Side-chain replacements in a minibinder against GG16720

Target, the arthropod protein GG16720 (possibly a single domain of it): MFDQQVILVKWNEPYQKLASCDSSGIIFVWIKYEGRWSIELINDRNTPVTHFSWSHDGRMALICYQDGFVLVGSVAGQRYWSSMLNLESTITCGIWTPDDQQVYFGTTQGQVIVMDVHGAMVSQVQLSNDVPITSMAWSCEKFKMEEGEEAEPGVTNAGE

Starting binder, 88 residues: MSYDQGVWDADEIEVSEEPEKSEYGDLYVVKGKNKDGSVKTNYVLEVDDDLLNYEYEFLEGAKLLYSDDDQKAYKLKNGNFVLIRKKQ

Modelled complex:
């Protein structure tokens, strides 16, 4: 039983971990241990989370906060880098590139921001005139076909 | 298995490799150290089944974050976390 409403749940297939985030921005990471789900990590910055995703190889987590703070940490809970993005807008979504070498952020003012895996800015592009970007996805993730598993429509874990 | 509590909020992390014995059970200590020198210390307490729901004095003023039949997670008044969990 959770104290606050859970707003997202993200599965990490390579490491068999589950992340949950509640409405207050508390993140739990769960592992299945001896048939039961155990809390492995509790993270709380006291700020609502606007995006969470695992890298495709499962080694990294991307976390974006309502105040523009972003961080990338290891699947084991070590922080790699963080940055306060001074954008005068809110980050609404994020996505890892298929090779896990970059992250893309979408904003309420229609910008896409690209940073490398070390937190360095790669580019910033205005895609629309103040129309919010609400989700992003790589087309290959939506059309990926796996042997024995992908006979149905190409729905993936990348719900962003 | 690593016990990482609040670690993404910290620049350096130290987890005790072996538990300390406490009056209630096995205690693991997770320390997170920030660049400004501040330290956040979180705890995992592994207890026998009958002590999961015990009314610990150190939980006075704490906020329950999650509870099930096997574990309870709390945020203490000082902002540190305590995970109380049944021994496996």
């Amino acid at each position: 039983m959770f104290d606050q409403q859970v707003i997202l749940v993200k599965w990490n297939e390579p490491y068999q971990k589950l992340a949950s985030c509640d409405s207050s921005g508390i993140i739990f990471v769960w592992i299945k241990y001896e048939g039961r789900w155990s809390i492995e990590l509790i993270n709380d910055r006291n700020t609502p989370v606007t995006h969470f995703s695992w890298s495709h190889d499962g080694r990294m987590a991307l976390i974006c906060y309502q105040d523009g703070f972003v961080l990338v940490g290891s699947v084991a809970g070590q922080r790699y880098w963080s940055s306060m993005l001074n954008l005068e807008s809110t980050i609404t979504c994020g996505i890892w590139t298929p090779d896990d070498q970059q992250v893309y952020f979408g904003t309420t003012q229609g910008q896409v921001i690209v940073m490398d895996v070390h937190g360095a800015m790669v580019s910033q592009v205005q895609l629309s005139n103040d129309v919010p970007i609400t989700s992003m996805a790589w087309s290959c993730e939506k059309f990926k076909m796996e042997e024995g598993e992908e006979a149905e429509p190409g729905v993936t874990n990348a719900g962003e | 298995m690593s016990y990482d509590q609040g670690v993404w909020d910290a620049d350096e992390i130290e987890v005790s490799e072996e538990p300390e014995k406490s009056e209630y059970g096995d205690l693991y200590v997770v320390k997170g150290k920030n660049k400004d020198g501040s330290v956040k210390t979180n705890y995992v307490l592994e207890v026998d089944d009958d002590l999961l729901n015990y009314e610990y004095e150190f939980l006075e003023g704490a906020k329950l974050l999650y509870s099930d039949d096997d574990q309870k997670a709390y945020k203490l008044k000082n902002g540190n976390f305590v995970l109380i969990r049944k021994k496996q």

The site was a set of target strands and their flanking loops. Binder W8 sat among target V29, L41, F52, W54, I63, L71 and neighboring residues. A binder sheet, including L65, Y66 and L83, covered target I26, F28, W30 and I39, with salt bridges to target D3, R36, D44 and R79 elsewhere in the interface. Structures and effects on binding all came from computation, and none was measured. Each design was compared with the parent, the best binder up to that point.

The first design, W8L, was computed to be about neutral. The loop tryptophan had filled a largely hydrophobic pocket and hydrogen-bonded to the target S74 backbone, whereas leucine reached only target N43, I63 and G77. New bonds from binder D9, A10 and N34 to target R79 may have offset the loss. The parent was retained.

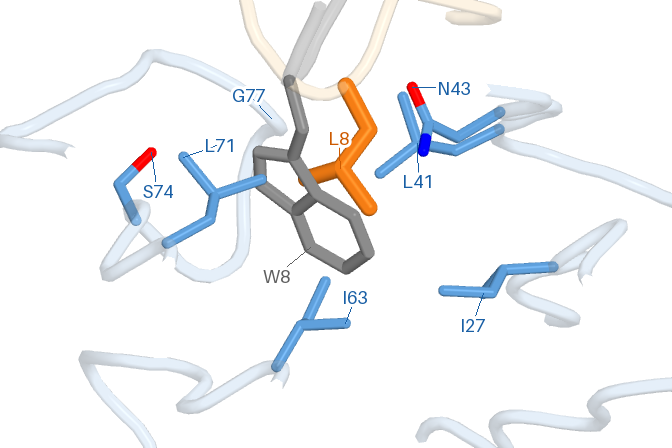
W8L near target N43, I63, L71 and G77, with the old side chain gray, the new one orange and target residues blue. Dashes in these pictures mark polar contacts in a single prediction; some don't hold up in repeat predictions, and the text doesn't count them.

D11S/A73M was computed to be strongly unfavorable and was dropped. Binder D11 had formed a salt bridge with target R79 and a backbone hydrogen bond to Q78, while serine held no lasting contact. Methionine extended from target F28 to I39 and I42, but binder Y66 lost its packing on F28. Lost charge pairing or crowding could each have been responsible.

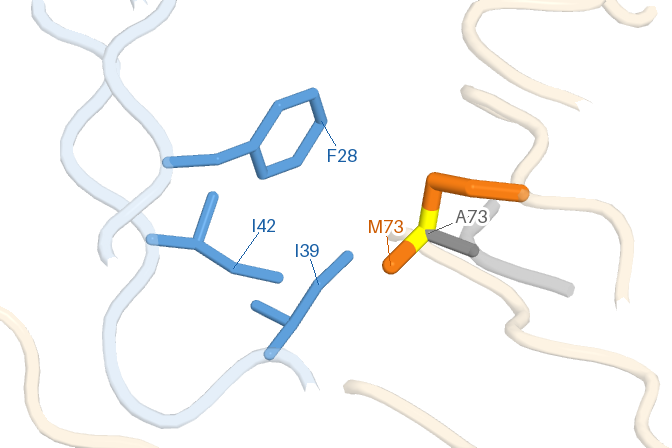
A73M with target F28, I39 and I42.

K63Y made essentially no computed difference. The lysine's salt bridge to target D3 gave way to tyrosine hydrogen bonds and packing with D3 and Q4, apparently an even trade. The parent kept its lysine.

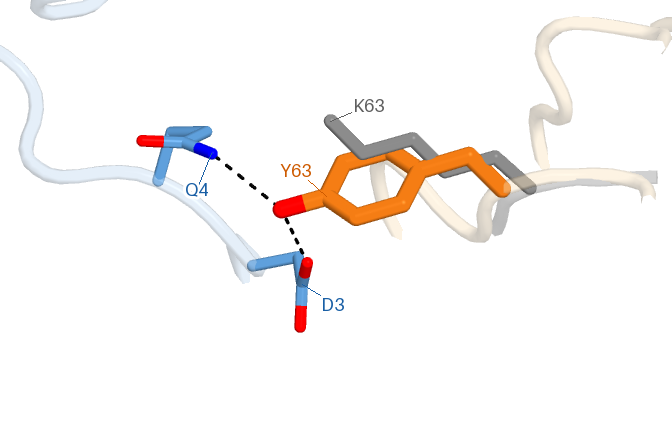
K63Y beside target D3 and Q4.

The paired replacement L65I/F81L was computed to be favorable and became the parent. Isoleucine preserved the packing on target I26 and F28 and the backbone pairing with D3. Leucine at 81 stayed on target I42 but gave up the phenylalanine's contact with D44, and binder K40 gained a hydrogen bond to the D44 backbone. Removing an aromatic ring from beside a carboxylate may have helped, though neither replacement was tested alone.

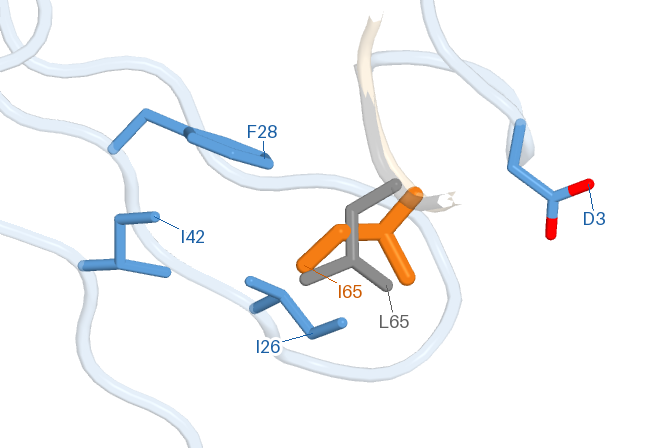
L65I with target D3, I26, F28 and I42.

For N42F, the computed effect was negligible. The asparagine had made no persistent target contact, and phenylalanine packed against target I42. That extra hydrophobic contact brought no evident benefit and was not carried forward.

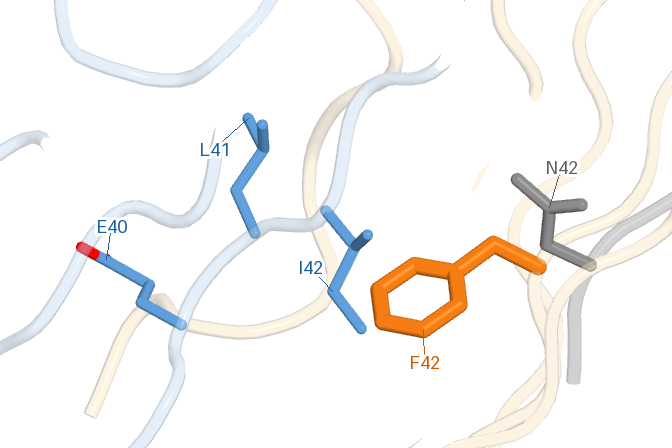
N42F next to target E40, L41 and I42.

K75R was computed to be unfavorable, so the parent stood. Arginine kept the salt bridge to target D44 but lost the lysine's hydrogen bond to N46. Charge alone seemed insufficient here, perhaps because the compact lysine amine could serve both partners more easily than a flat guanidinium group.

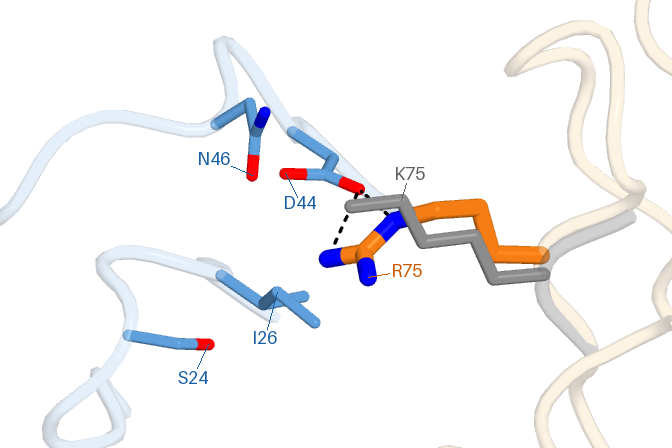
K75R near target D44 and N46.

Q5Y/N53D came out computationally level with the parent and was set aside. Both glutamine and tyrosine at 5 only grazed target E40, and neither residue at 53 held a target contact.

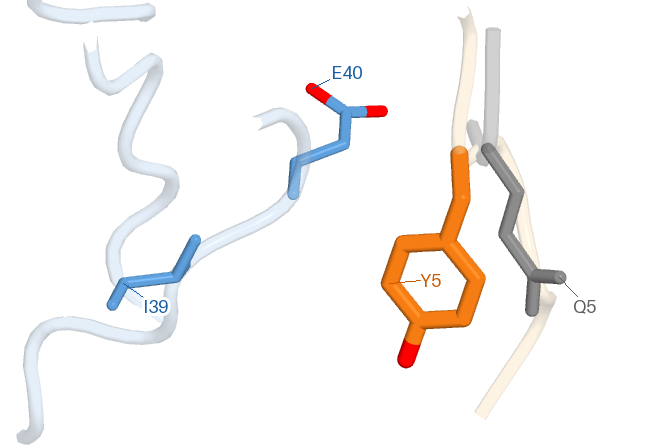
Q5Y near target I39 and E40.

A73K was computed to be strongly unfavorable. The parent's alanine lay in light contact with target F28 and I42, and the lysine design had no reliably modelled pose, so it was discarded. A long, charged side chain probably could not fit against this hydrophobic surface. Together with the methionine design, this suggested limited room at 73.

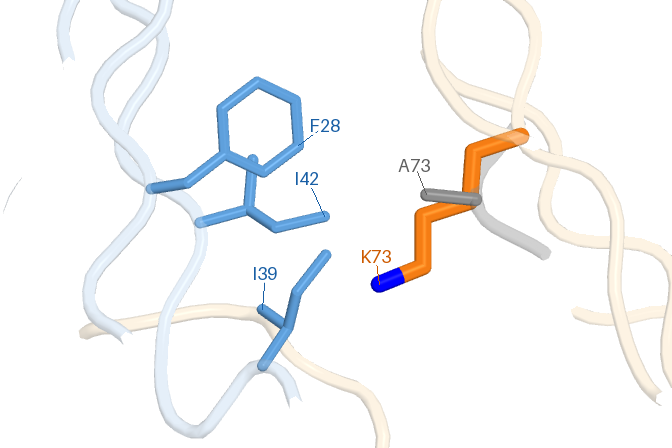
A73K with target F28, I39 and I42.

With Y3L/Y66D, the computed effect was strongly unfavorable, and the parent was unchanged. Leucine lost the contact binder Y3 had made with target E40. Binder Y66 had spanned target M1, F2, F28, W30 and I39, whereas aspartate reached only F28 and W30. The backbone pairing of binder I65 and S67 with the target's N-terminus disappeared, as did the K63 salt bridge. Placing a carboxylate against aromatic rings was a plausible cause, but its share could not be separated from that of Y3L.

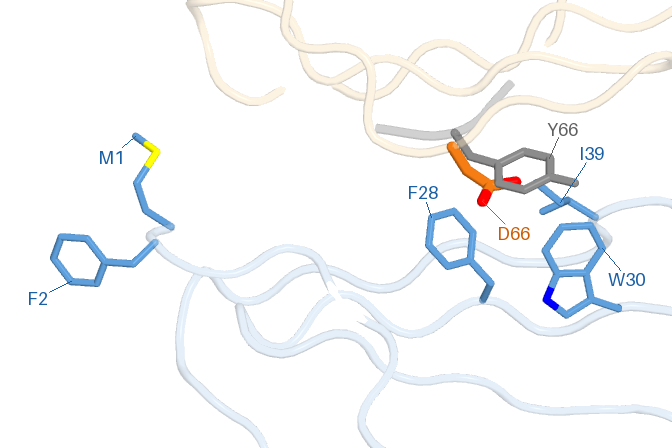
Y66D against target M1, F2, F28, W30 and I39.

V7L was computed to be favorable and was carried into the parent. Both residues made the same backbone hydrogen bond with target G77, and the only new contact was between binder M1 and target Y33. The contacts did not clearly explain the gain.

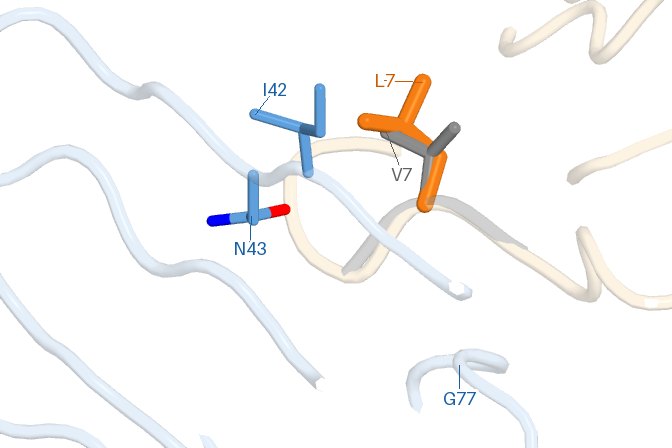
V7L near target I42, N43 and G77.

The design W8D/L83W was computed to be strongly unfavorable and was abandoned. No dependable pose was obtained. The replacements had put a charge in place of the pocket-filling tryptophan and a bulky ring in place of the leucine on target I39. Burying aspartate would be costly in a way that burying leucine at 8 was not, but crowding at 83 could also have contributed.

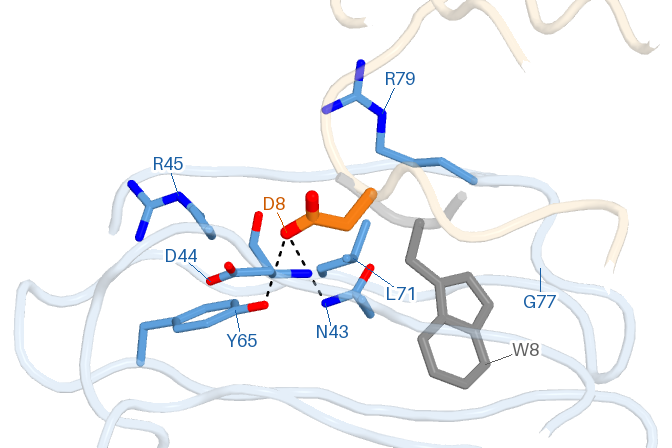
W8D with target N43, L71, G77 and R79.

Q5Y alone was computed to be favorable, giving a new parent. Like glutamine, tyrosine only brushed target E40 and A76. Binder Y3 gained packing on target S38 and E40, while W8 lost its backbone bond with G77, so any benefit may have come indirectly through the loop. The earlier neutral design had included N53D and lacked V7L, and either difference might have mattered.

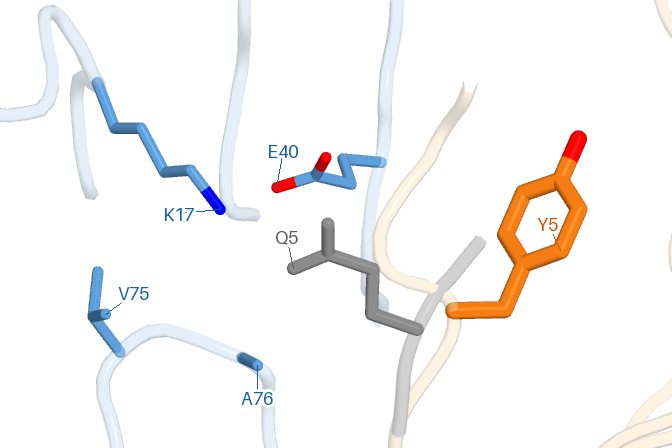
Q5Y near target K17, E40 and A76.

Y5L left the computed binding about where it was. Leucine made the same glancing contacts with target E40 and A76, and binder D9 picked up packing on target D44. An aromatic ring thus seemed unnecessary at 5, although the parent retained tyrosine.

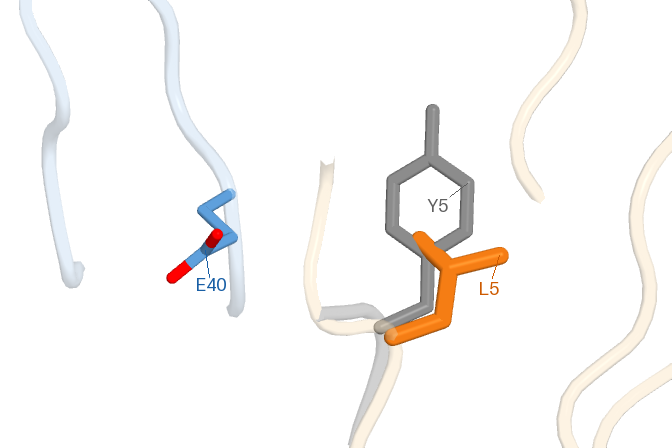
Y5L beside target E40.

Q88R was also computed to be neutral. Arginine packed on target Y33, which the terminal glutamine had only skimmed. The closer contact at this flexible end apparently counted for little and was not adopted.

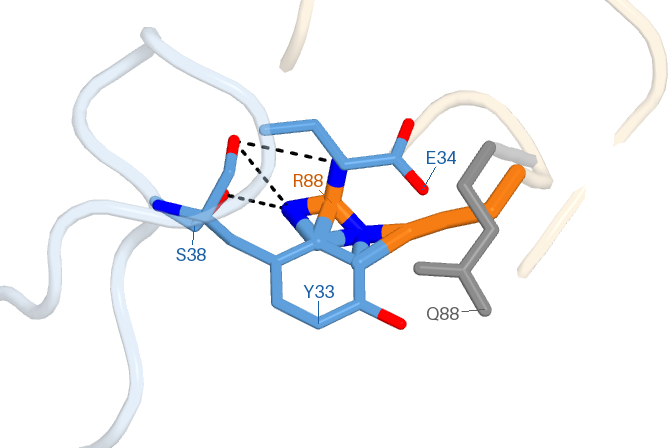
Q88R near target Y33, E34 and S38.

The replacement D9W was computed to be unfavorable and was not kept. Tryptophan preserved the backbone hydrogen bond to target N43 and the packing on R45, and added a backbone bond to R79. However, binder Y3 lost its contacts with target I31, S38 and E40. The bulky ring may have shifted the N-terminal loop, and it also removed a negative charge near target arginines.

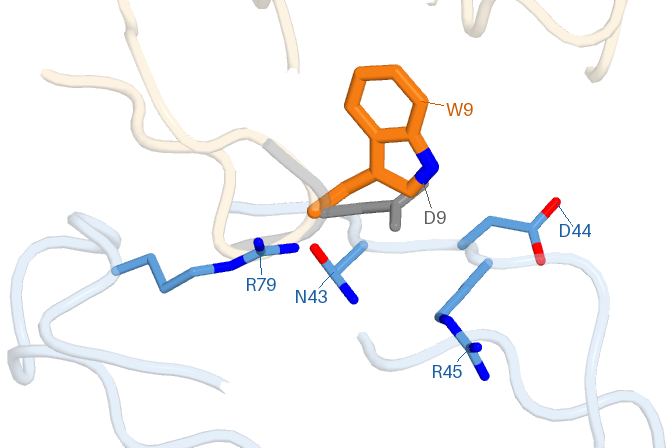
D9W among target N43, D44, R45 and R79.

L64Y/Q71D was computed to be unfavorable, leaving the parent in place. Tyrosine added a hydrogen bond to the target M1 backbone and packed more closely on D3, but the binder K63 salt bridge to D3 was lost. Binder Q71 had hydrogen-bonded to the backbones of target W37 and I39, while aspartate kept only packing on I39. A shorter side chain unable to donate hydrogen bonds likely suited that strand edge poorly, though neither replacement was isolated.

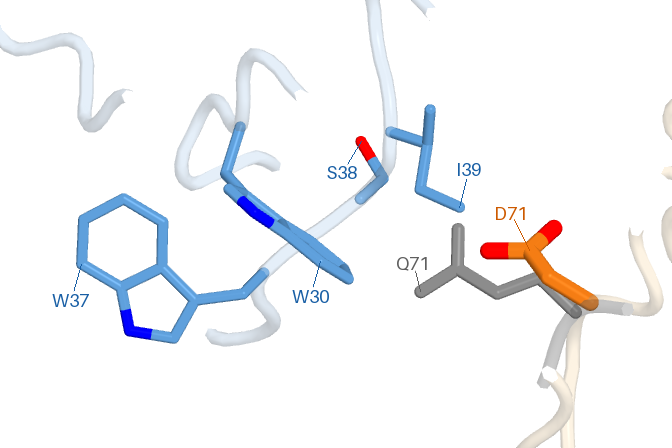
Q71D beside target W37, S38 and I39.

The best design overall was Q5Y/V7L/L65I/F81L. Its modelled interface was confident, and it was computed to be far more favorable than the start.

Final binder: MSYDYGLWDADEIEVSEEPEKSEYGDLYVVKGKNKDGSVKTNYVLEVDDDLLNYEYEFLEGAKLIYSDDDQKAYKLKNGNLVLIRKKQ

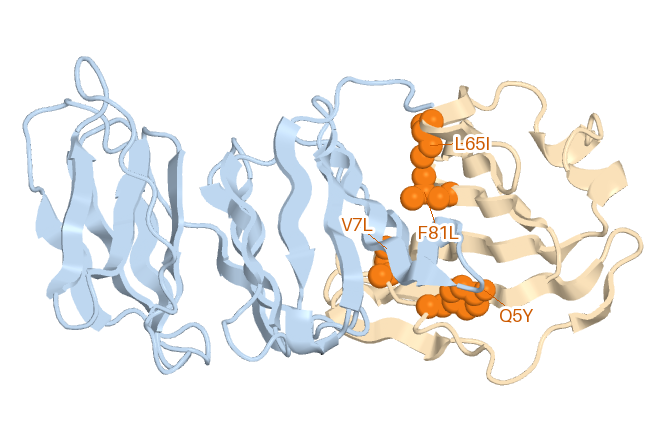
The final complex, with the target pale blue, the binder pale orange and side chains that differ from the start as orange spheres.

The predictions favored a binder that covered two hydrophobic regions of this target. The pocket around target I63 and L71 took a nonpolar residue at binder 8, either tryptophan or leucine. The surface formed by target I26, F28, W30, I39 and I42 was matched by binder I65, aromatic Y66, small A73, and leucines at 81 and 83, with the backbone at 65 and 67 paired to the target's N-terminus. In the binder's N-terminal loop, leucine was preferred to valine at 7, and tyrosine or leucine served at 5.

Around those regions, the predictions favored lysine at binder 75 for target D44 and N46, and aspartate over tryptophan at 9. The best design also kept Q71 on the target's strand edge and D11 against target R79, though both were changed only in paired replacements. Added contacts at binder 42 and 88 brought no computed gain. The changes to avoid were lysine at 73, arginine at 75, tryptophan at 9 and, on the less direct evidence of pairs, aspartate at 8, 66 or 71 and greater bulk at 73 or 83.